# Tuning a minibinder's interface with a bacterial protein

The target was a bacterial protein annotated as a predicted pPIWI-associating nuclease domain-containing protein, and the sequence shown may be just one domain of it.

Target sequence: MPPRRSPAQIRSQLRQAQSRARSNQQKLNQAIRNYNRQVDKVNASRRKFVNEYNAAVRQYNRSVDAFNREQKRRAATARTNRSRLEQELRRLDRATTSRTVRTEFRTSVDSLAASAARFQDGHSAAWSTTDLGDLLQGEAANSVATLSALLTDEEVPDGDPEQVQQSMLRDVLEELDPEIGARWTGALFALNPANPDAARHFCTSAREMLADVLDRLAPSEVVEQDDPSCDRTPQGTVSRRARIHFCLKQGGVTDRALEDFAEEDIKNVLALFQEFNSATHGRSGKFNLGQLGALKRRVEDAIYFIMRLGTAPIG

Starting minibinder, 69 residues: MLKMYRNLLFSLGKFFGAFAKFMGGSDKEKVDKIVDKFQKDVEKAKSKKEFKKALKKFLKDLLKFLENN

Computed backbone of the complex, before any changes:
């Protein structure tokens, strides 16, 4: 039963309700002002990304024109080289000549080296369509190189194990985070033909490296602030998918096709670690120096790809 | 070993599938068909030799597409 109210009680309750309503209106106004400030910040970032993207498109168009003029001077050589690539890959099925395959993979390494040099200069580089095209082509060529090395019974040259332990990413990772740089150096140290468990040691370290790089580029608190509804693991933590999505947004590219590719690329590198670990069966020496080199380059390519996607210019 | 080859070859196909989405139009359709054929060849492959054959055919088709565009 509701209690009977006196006129004084009614007036007091009305004043209390009015005070609560005023307080709630002030809280709402504060929240609206806070929301508008955040919207202004997002809109400023968005305008900056749009301007940078449009500049990258104009740069791409100029680069395409310059590339087309360059290609016209080399058109016969380029068409001949593309036809020779197809013939050389057909020789892969016949399985005796590794030098032709290395020529094609050298072009991919040169593209990676050029992209790494631009990254290492510390330029806040907006993505150009030329750079994005080079990155995607580089990943495709690097994946072919890895598969060719794994699918051939190539003789391992009398190799210098220090060559396999060398990495163009060392300085870049050190600059990103000295602890990540140290872990990468340790992972590379495991790649020694005298190490009977080189693949297992390297894969264990490399798995942590991929996670560490992604976490550094897309820290949980930053991802959650950007999208409170981001994808999460069953344990409620920010998922790898959500971090990849954030990195791509940070780079000014919001294409779902590229997001899907990046997620799949990382998944296949992680699955590669599982396959290499399973193939050892606790036995040493199952992989030669060439295969360890291919494994290392695949991991380098993945790290570099993630870093290029996640280190878009700020400002 | 065969599972590893299959996974890597699927990853290559998915990369070109994602790249095809940037092209759009008839170019996307052409690349999608090449990728679909490749992935079916990879699913059927039961030996290292068959994986090599699938990769060779895939790259031949891609180079032909790139030369025509």
């Amino acid at each position: 039963m509701p209690p009977r109210r006196s006129p004084a009680q009614i007036r007091s309750q009305l004043r209390q309700a009015q005070s609560r309503a005023r307080s709630n209106q002030q809280k709402l106004n504060q929240a609206i002002r806070n929301y508008n400030r955040q919207v202004d910040k997002v809109n400023a970032s968005r305008r900056k990304f749009v301007n940078e993207y449009n500049a990258a498109v104009r740069q791409y168009n100029r680069s395409v024109d310059a590339f087309n003029r360059e290609q016209k001077r080399r058109a016969a050589t380029a068409r001949t080289n593309r036809s020779r690539l197809e013939q050389e890959l057909r020789r892969l099925d016949r399985a005796t000549t590794s030098r032709t395959v290395r020529t094609e993979f050298r072009t991919s390494v040169d593209s990676l080296a050029a992209s790494a040099a631009r990254f290492q200069d510390g330029h806040s580089a907006a993505w150009s369509t030329t750079d994005l095209g080079d990155l995607l082509q580089g990943e495709a060529a690097n994946s072919v190189a890895t598969l060719s090395a794994l699918l051939t019974d190539e003789e391992v040259p009398d190799g210098d194990p220090e060559q396999v332990q060398q990495s163009m990413l060392r300085d870049v990772l050190e600059e990103l985070d000295p602890e990540i740089g140290a872990r990468w150096t340790g992972a590379l140290f495991a790649l020694n033909p005298a190490n009977p468990d080189a693949a297992r040691h390297f894969c264990t370290s490399a798995r942590e490296m991929l996670a560490d790089v992604l976490d550094r580029l897309a820290p949980s608190e930053v991802v959650e602030q950007d999208d409170p509804s981001c994808d999460r693991t069953p344990q409620g933590t920010v998922s790898r998918r959500a971090r990849i999505h954030f990195c791509l947004k940070q780079g000014g590219v919001t294409d779902r096709a590229l997001e899907d590719f990046a997620e799949e690329d990382i998944k296949n590198v992680l699955a590669l670690f599982q396959e290499f670990n399973s193939a050892t069966h606790g036995r040493s020496g199952k992989f030669n120096l060439g295969q360890l080199g291919a494994l290392k380059r695949r991991v380098e390519d993945a790290i570099y790809f993630i870093m290029r996607l996640g280190t878009a210019p700020i400002g | 070993m065969l599972k590893m080859y299959r996974n890597l070859l699927f990853s290559l196909g998915k990369f070109f599938g994602a790249f095809a989405k940037f092209m759009g139009g008839s170019d996307k359709e052409k690349v999608d068909k090449i990728v679909d054929k490749f992935q079916k060849d990879v699913e059927k492959a039961k030996s290292k030799k068959e994986f090599k054959k699938a990769l060779k055919k895939f790259l031949k088709d891609l180079l032909k597409f790139l030369e025509n565009n």

The site was mostly helical. Helix 1 of the binder lay along a nonpolar stretch formed by target Leu136, Ala140, Val144, Leu147, Phe261 and Leu272, bordered by the acidic Asp260, Glu264 and Glu275. Binder helix 3 ran from target Leu151 and Asp153 to Leu85 and Leu89.

Each mutant was made from the best design so far, the incumbent, and compared with it. All structures and outcomes here were computed predictions, and none was measured at the bench.

## Helix 1 and its acidic border

The first mutant combined Leu8 to Glu with Phe22 to Gln, both in binder helix 1, and it scored below the starting design. Leu8 had rested against target Leu147 and Leu272, and Phe22 against target Leu136 and Leu258. The mutant could not be placed on the target with confidence, so there were no new contacts to read. Charged or polar groups give up water when they settle among leucines and get little in return, which may explain the loss, though the share of each edit was unknown.

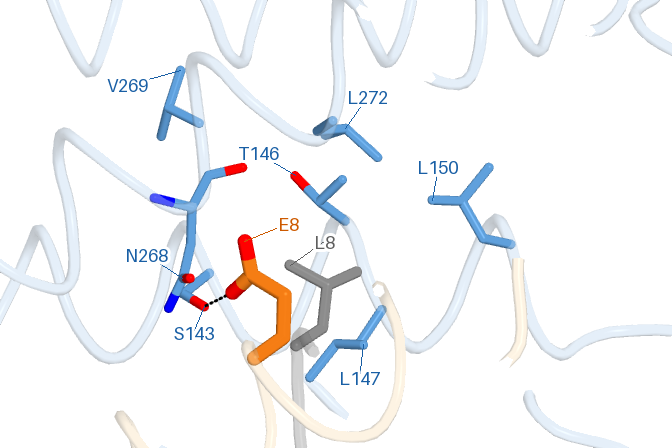
Binder Leu8 to Glu, with the old side chain in gray, the new one in orange and target residues, including Leu147, Leu150, Asn268 and Leu272, in blue. Dashes in these pictures mark polar contacts in a single prediction; the text counts only contacts that most of the models share.

Changing binder Leu8 to Met left predicted affinity about the same. Methionine kept the contacts with target Leu147 and Leu272 and also reached Leu150. A flexible nonpolar chain of similar volume apparently did the same job as leucine, and the edit was not carried forward.

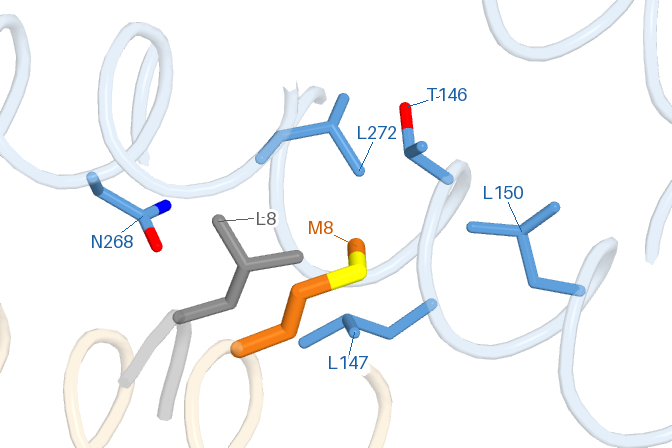
Binder Leu8 to Met, beside target Leu147, Leu150 and Leu272.

Further along helix 1, Lys14 to Ala scored about level with the incumbent. The lysine had lain against target Glu264, which alanine only grazed. Despite their opposite charges, the original pair seemed to contribute little, and the starting design stayed in place.

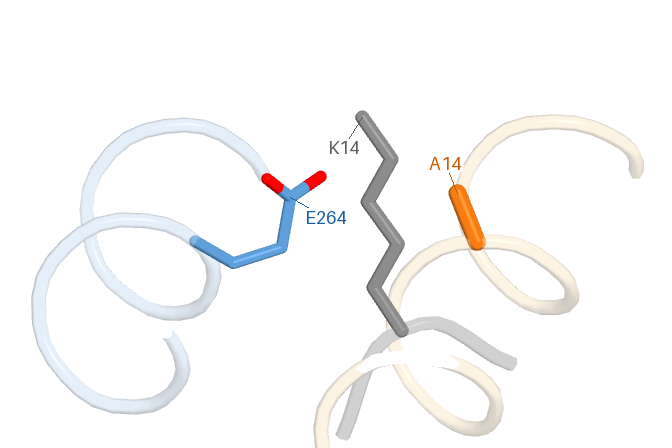
Binder Lys14 to Ala, next to target Glu264.

With Lys21 to Trp, toward the end of helix 1, predicted affinity rose. Lysine had touched target Ala257 and formed a salt bridge with Asp260. Tryptophan gave up the bridge but stayed against Ala257, while binder Phe15 gained a contact with target Asn268. The broad ring may have covered the small alanine better or settled the helix differently, but the contacts did not clearly explain the gain. This mutant became the incumbent.

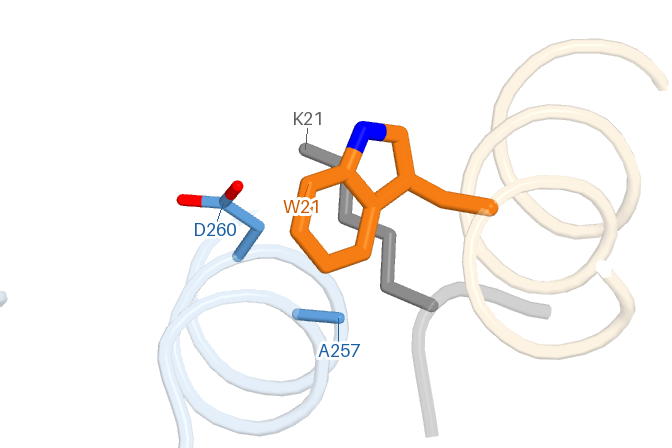
Binder Lys21 to Trp, with target Ala257 and Asp260.

## The contact faces of helices 3 and 1

In binder helix 3, Lys56 to Gly was predicted to bind more weakly. In the incumbent, this lysine leaned on target Leu92 and made a salt bridge with Asp93, whereas glycine held no lasting contact. The binder shifted, gaining contacts such as its Leu8 with target Ala271 and losing others, including its Leu12 with target Val144. Glycine both removes the charged side chain and tends to loosen a helix, and either effect could have mattered.

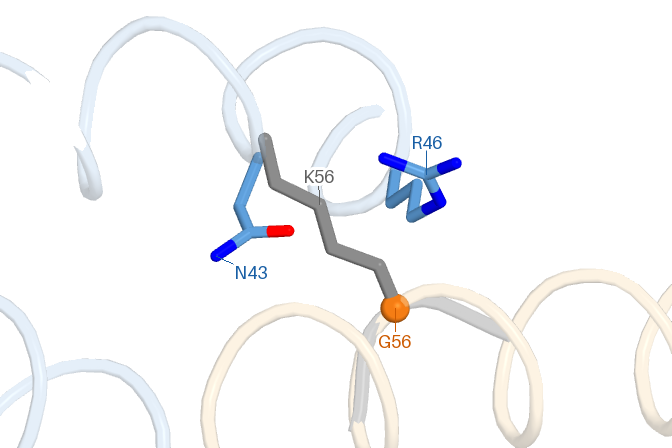
Binder Lys56 to Gly, with the old binder laid onto the new pose and target Asn43 and Arg46 drawn.

Back in helix 1, the edit Leu8 to Val made predicted binding far weaker. Leucine had reached target Leu147, Leu272 and Glu275, but the valine mutant had no reliable placement. Valine is shorter, branches next to the backbone and suits helices less well. Since methionine had been tolerated, the position probably needed reach or helix compatibility as well as nonpolar character.

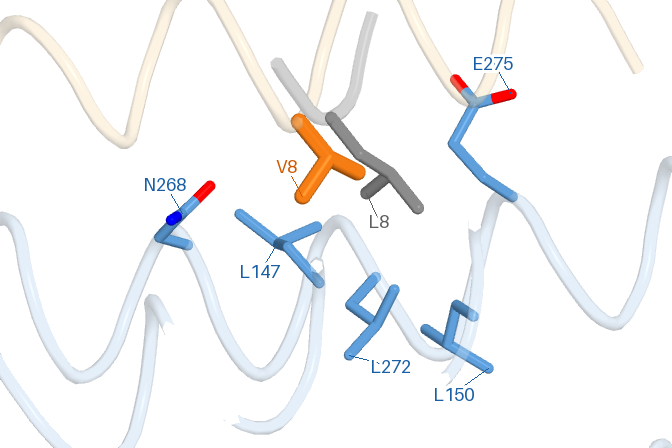
Binder Leu8 to Val, among target Leu147, Leu150, Asn268, Leu272 and Glu275.

The same substitution in helix 3, Leu63 to Val, made no appreciable difference to predicted affinity. Leucine's contacts with target Leu85 and Glu86 disappeared, and binder Lys52 picked up target Leu151. Position 63 thus appeared more forgiving than position 8, a reminder that a visible contact need not be an essential one. The incumbent kept its leucine.

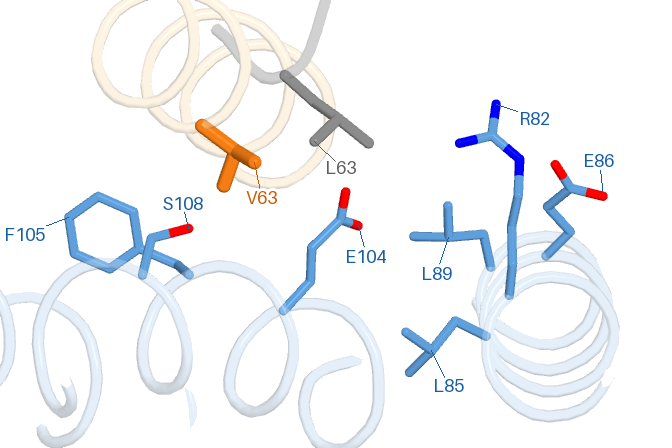
Binder Leu63 to Val, with target residues including Arg82, Leu85, Glu86 and Leu89.

A mutant pairing Lys14 to Pro with Phe15 to Tyr, in the middle of helix 1, scored below the incumbent. Binder Lys14 had only brushed target Glu264, while Phe15 had nestled among target Ser143, Phe261, Glu264, Asp265 and Asn268. No trustworthy pose emerged afterward. Proline interrupts a helix's backbone hydrogen bonds, and tyrosine adds a hydroxyl that needs room and a partner, so either edit could have been responsible.

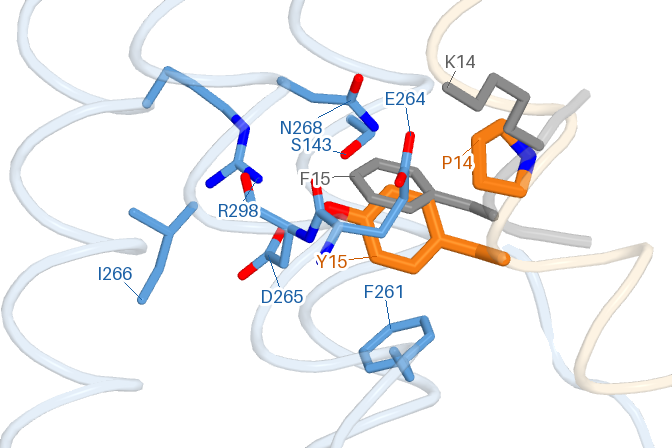
Binder Lys14 to Pro and Phe15 to Tyr, laid onto the earlier design's pose, near target Ser143, Phe261, Glu264, Asp265 and Asn268.

Next came Phe19 to Tyr in helix 1 together with Leu62 to Phe in helix 3, and this mutant was predicted to bind more tightly. Tyr19 preserved the ring's contact with target Phe261, and it also lay against target Gln137 and hydrogen-bonded to it. Binder Leu62 had lacked a steady partner, whereas the larger Phe62 reached target Leu85. Both the polar bond and the added nonpolar contact were plausible contributors, and neither was tested alone. Both edits passed into the new incumbent.

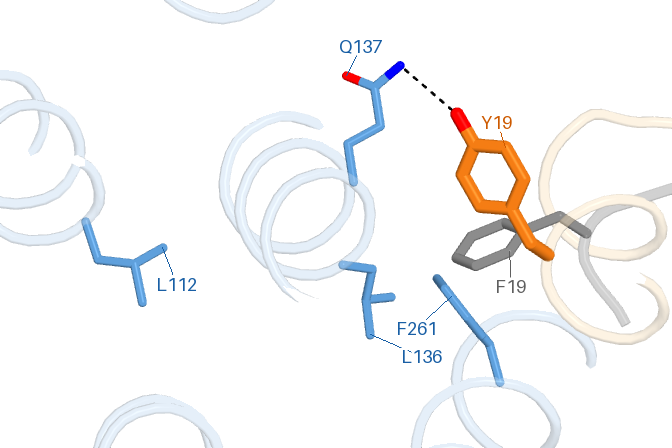
Binder Phe19 to Tyr, with target Leu112, Leu136, Gln137 and Phe261.

When binder Lys56 was changed to Asn, predicted affinity fell sharply. Lysine had stretched across target Leu89 and Leu92 to its salt bridge with Asp93. Asparagine instead met target Phe105 in a shifted pose, where binder Leu55 lost target Leu92 and Leu147. New contacts elsewhere, including a hydrogen bond from binder Tyr5 to the backbone of target Leu150, did not compensate. Together with the glycine mutant, this suggested that lysine's long chain and positive tip helped hold helix 3 in place.

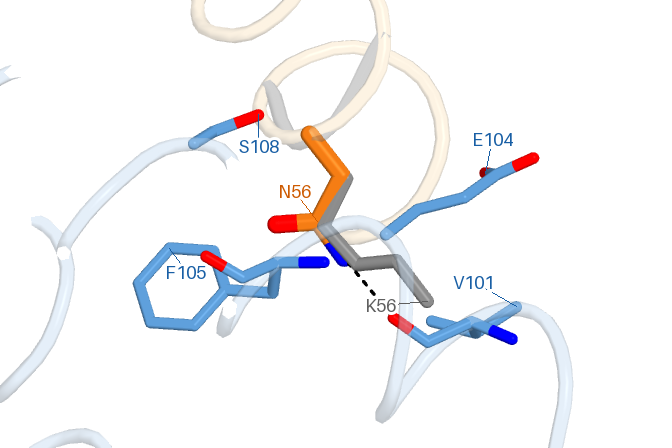
Binder Lys56 to Asn, with the old binder laid onto the new pose, beside target Val101, Glu104, Phe105 and Ser108.

Combining Phe16 to Lys in helix 1 with Leu66 to Ala in helix 3 gave what was expected to be a much weaker binder. Phe16 had covered target Ala140 and Val144, and Leu66 had touched target Arg82. The mutant could not be positioned with confidence. A charge facing that nonpolar patch was a likely cost, although the shortening of residue 66 could not be ruled out.

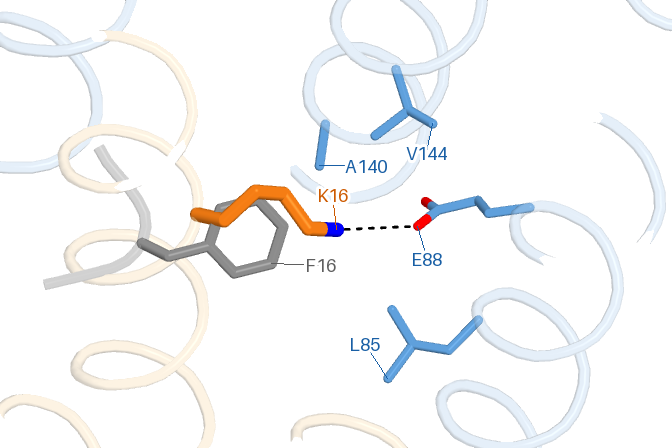
Binder Phe16 to Lys, with target Leu85, Glu88, Ala140 and Val144.

## The middle of helix 1 and the edges of the site

The helix 1 edits Phe15 to Val and Trp21 to Lys were made together, and the mutant scored above the incumbent. Valine retained target Ala140, Phe261 and Glu264, let go of Glu139, Ser143 and Asp265, and added Asn268. The restored Lys21 stayed against target Ala257 and recovered the salt bridge with Asp260, while binder Phe22 gained target Leu132.

A compact side chain may have fitted more easily between the acidic residues around position 15, but valine was never tested alone. Tryptophan had earlier scored above lysine at position 21, so that preference may have depended on the rest of the helix, or may have been outweighed here. Val15 and Lys21 were both carried forward.

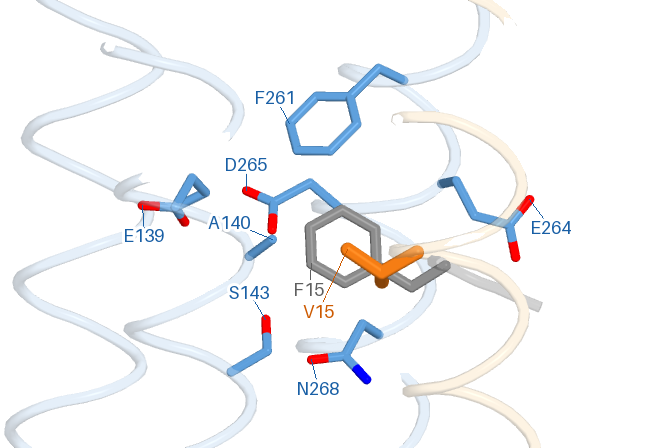
Binder Phe15 to Val, among target residues including Ala140, Phe261, Glu264 and Asn268.

At the neighboring binder position, Phe16 to Leu left predicted binding essentially unchanged. The ring had contacted target Ala140 and Val144, whereas leucine only skimmed Ala140. Binder Val15 also lost target Ala140, and binder Leu59 gained target Leu85. An aromatic ring therefore seemed dispensable here, at least with a nonpolar replacement, but Phe16 remained in the incumbent.

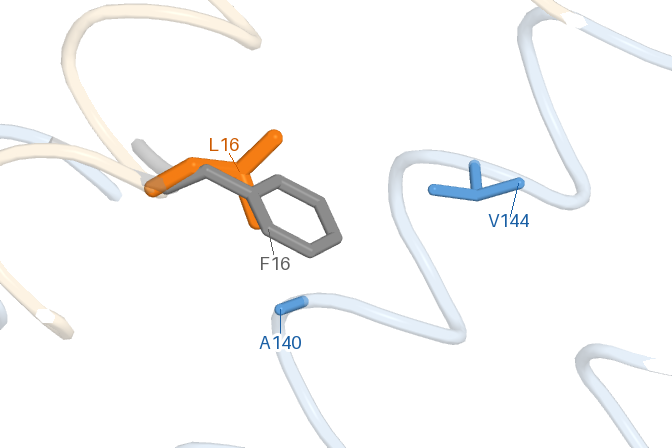
Binder Phe16 to Leu, opposite target Ala140 and Val144.

With Met4 to Phe early in helix 1 and Lys52 to Phe in helix 3, predicted affinity fell. Phe4 kept methionine's partners, target Glu275 and Phe276, and added Ala279 and Phe287. Phe52 settled against target Leu92, Leu151 and Thr152, where lysine had made only glancing contact with the leucines. However, binder Tyr19 lost its hydrogen bond to target Gln137. The bulky rings may have bought local contact at the expense of the fit elsewhere.

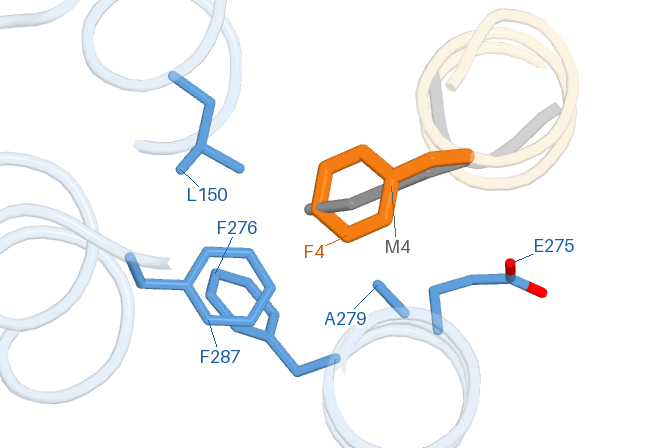
Binder Met4 to Phe, with target Leu150, Glu275, Phe276, Ala279 and Phe287.

The mutant carrying Val15 to Ser and Lys52 to Leu scored far below the incumbent. Of valine's partners, serine held only target Phe261, while Leu52 lay against target Leu92 and Thr152. The hydrogen bond from binder Tyr19 to target Gln137 vanished, as did the salt bridge from binder Lys21 to target Asp260 and the contact of binder Lys56 with target Leu89. A small polar residue probably filled valine's space poorly. Yet both mutants with a nonpolar residue 52 lost the same hydrogen bond, so that edit may have contributed too.

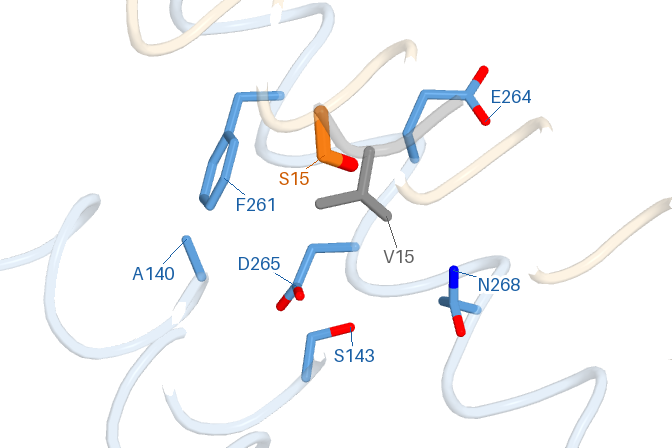
Binder Val15 to Ser, near target Ala140, Phe261, Glu264 and Asn268.

For Val15 to Ala paired with Leu66 to Arg, predicted binding was much weaker. Alanine, like serine, reached only target Phe261. Near the end of helix 3, Arg66 gave up leucine's contact with target Arg82 and scarcely met target Gln137. Binder Leu8 also lost target Glu275, and binder Ala18 traded target Glu264 for Asp260. Too little bulk at position 15 and repulsion between the arginines were both reasonable explanations, which this pair could not separate.

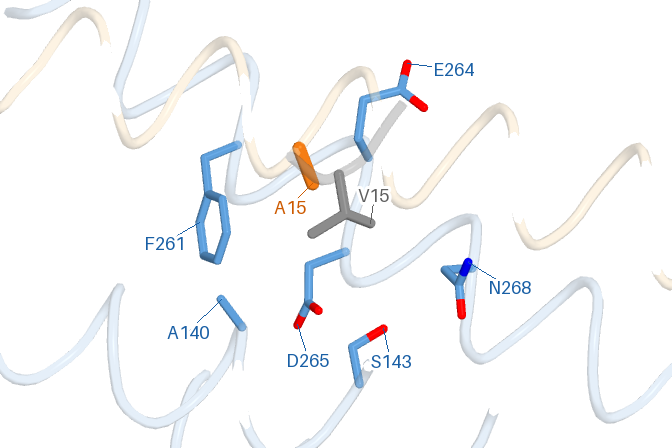
Binder Val15 to Ala, with target residues including Ala140, Phe261, Glu264 and Asn268.

## The patch at target Leu147 and Leu272

Made alone on this incumbent, the helix 1 edit Leu8 to Glu lowered predicted affinity. Glutamate stayed against target Leu147 and Leu272, exchanged Ala271 and Glu275 for Asn268, and was modelled with a hydrogen bond to the backbone of Leu272. Elsewhere, binder Asn7 no longer lay against target Glu275, nor binder Val15 against target Asn268. The new bond apparently did not repay the cost of putting an acidic group among leucines, and Leu8 was retained.

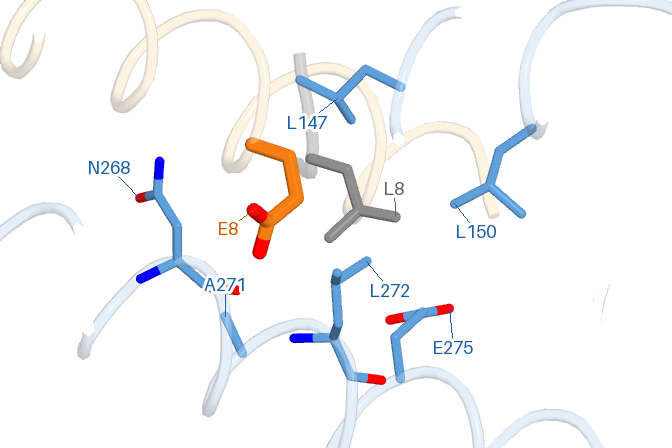
Binder Leu8 to Glu, among target Leu147, Leu150, Asn268, Ala271, Leu272 and Glu275.

## The whole interface

The best design overall was the mutant that introduced Val15 and restored Lys21. It differed from the start by Phe15 to Val, Phe19 to Tyr and Leu62 to Phe. It scored far above the starting design, and its interface was predicted with confidence.

Final sequence: MLKMYRNLLFSLGKVFGAYAKFMGGSDKEKVDKIVDKFQKDVEKAKSKKEFKKALKKFLKDFLKFLENN

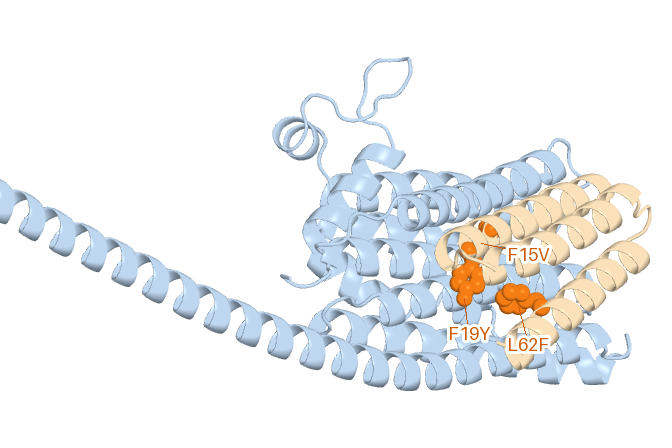
The whole final complex, with the target in pale blue, the binder in pale orange and the side chains that differ from the start as orange spheres.

Against this target, the predictions favored a nonpolar face on binder helix 1, supported by helix 3. The clearest evidence came from single edits at binder positions 8 and 56. Position 8 needed a nonpolar side chain with the reach of leucine or methionine, facing target Leu147 and Leu272. Position 56 did best as lysine, lying across target Leu89 and Leu92 and pairing with Asp93.

Paired edits gave less certain support to valine at binder position 15 beside target Phe261, tyrosine at 19 bonded to target Gln137, and phenylalanine at 62 against target Leu85. The favored design also kept binder Phe22 against target Leu136 and Leu258, and a nonpolar residue 16 facing target Ala140. Lysine and tryptophan at binder position 21 each appeared in an improved design, while position 14 tolerated alanine and position 63 tolerated valine.

The predictions argued against valine or glutamate at binder position 8 and glycine or asparagine at 56. They also disfavored combinations that put proline in helix 1, a charge at 16 or a residue smaller than valine at 15, as well as those whose added nonpolar bulk at 4 or 52 came with the loss of the hydrogen bond to target Gln137.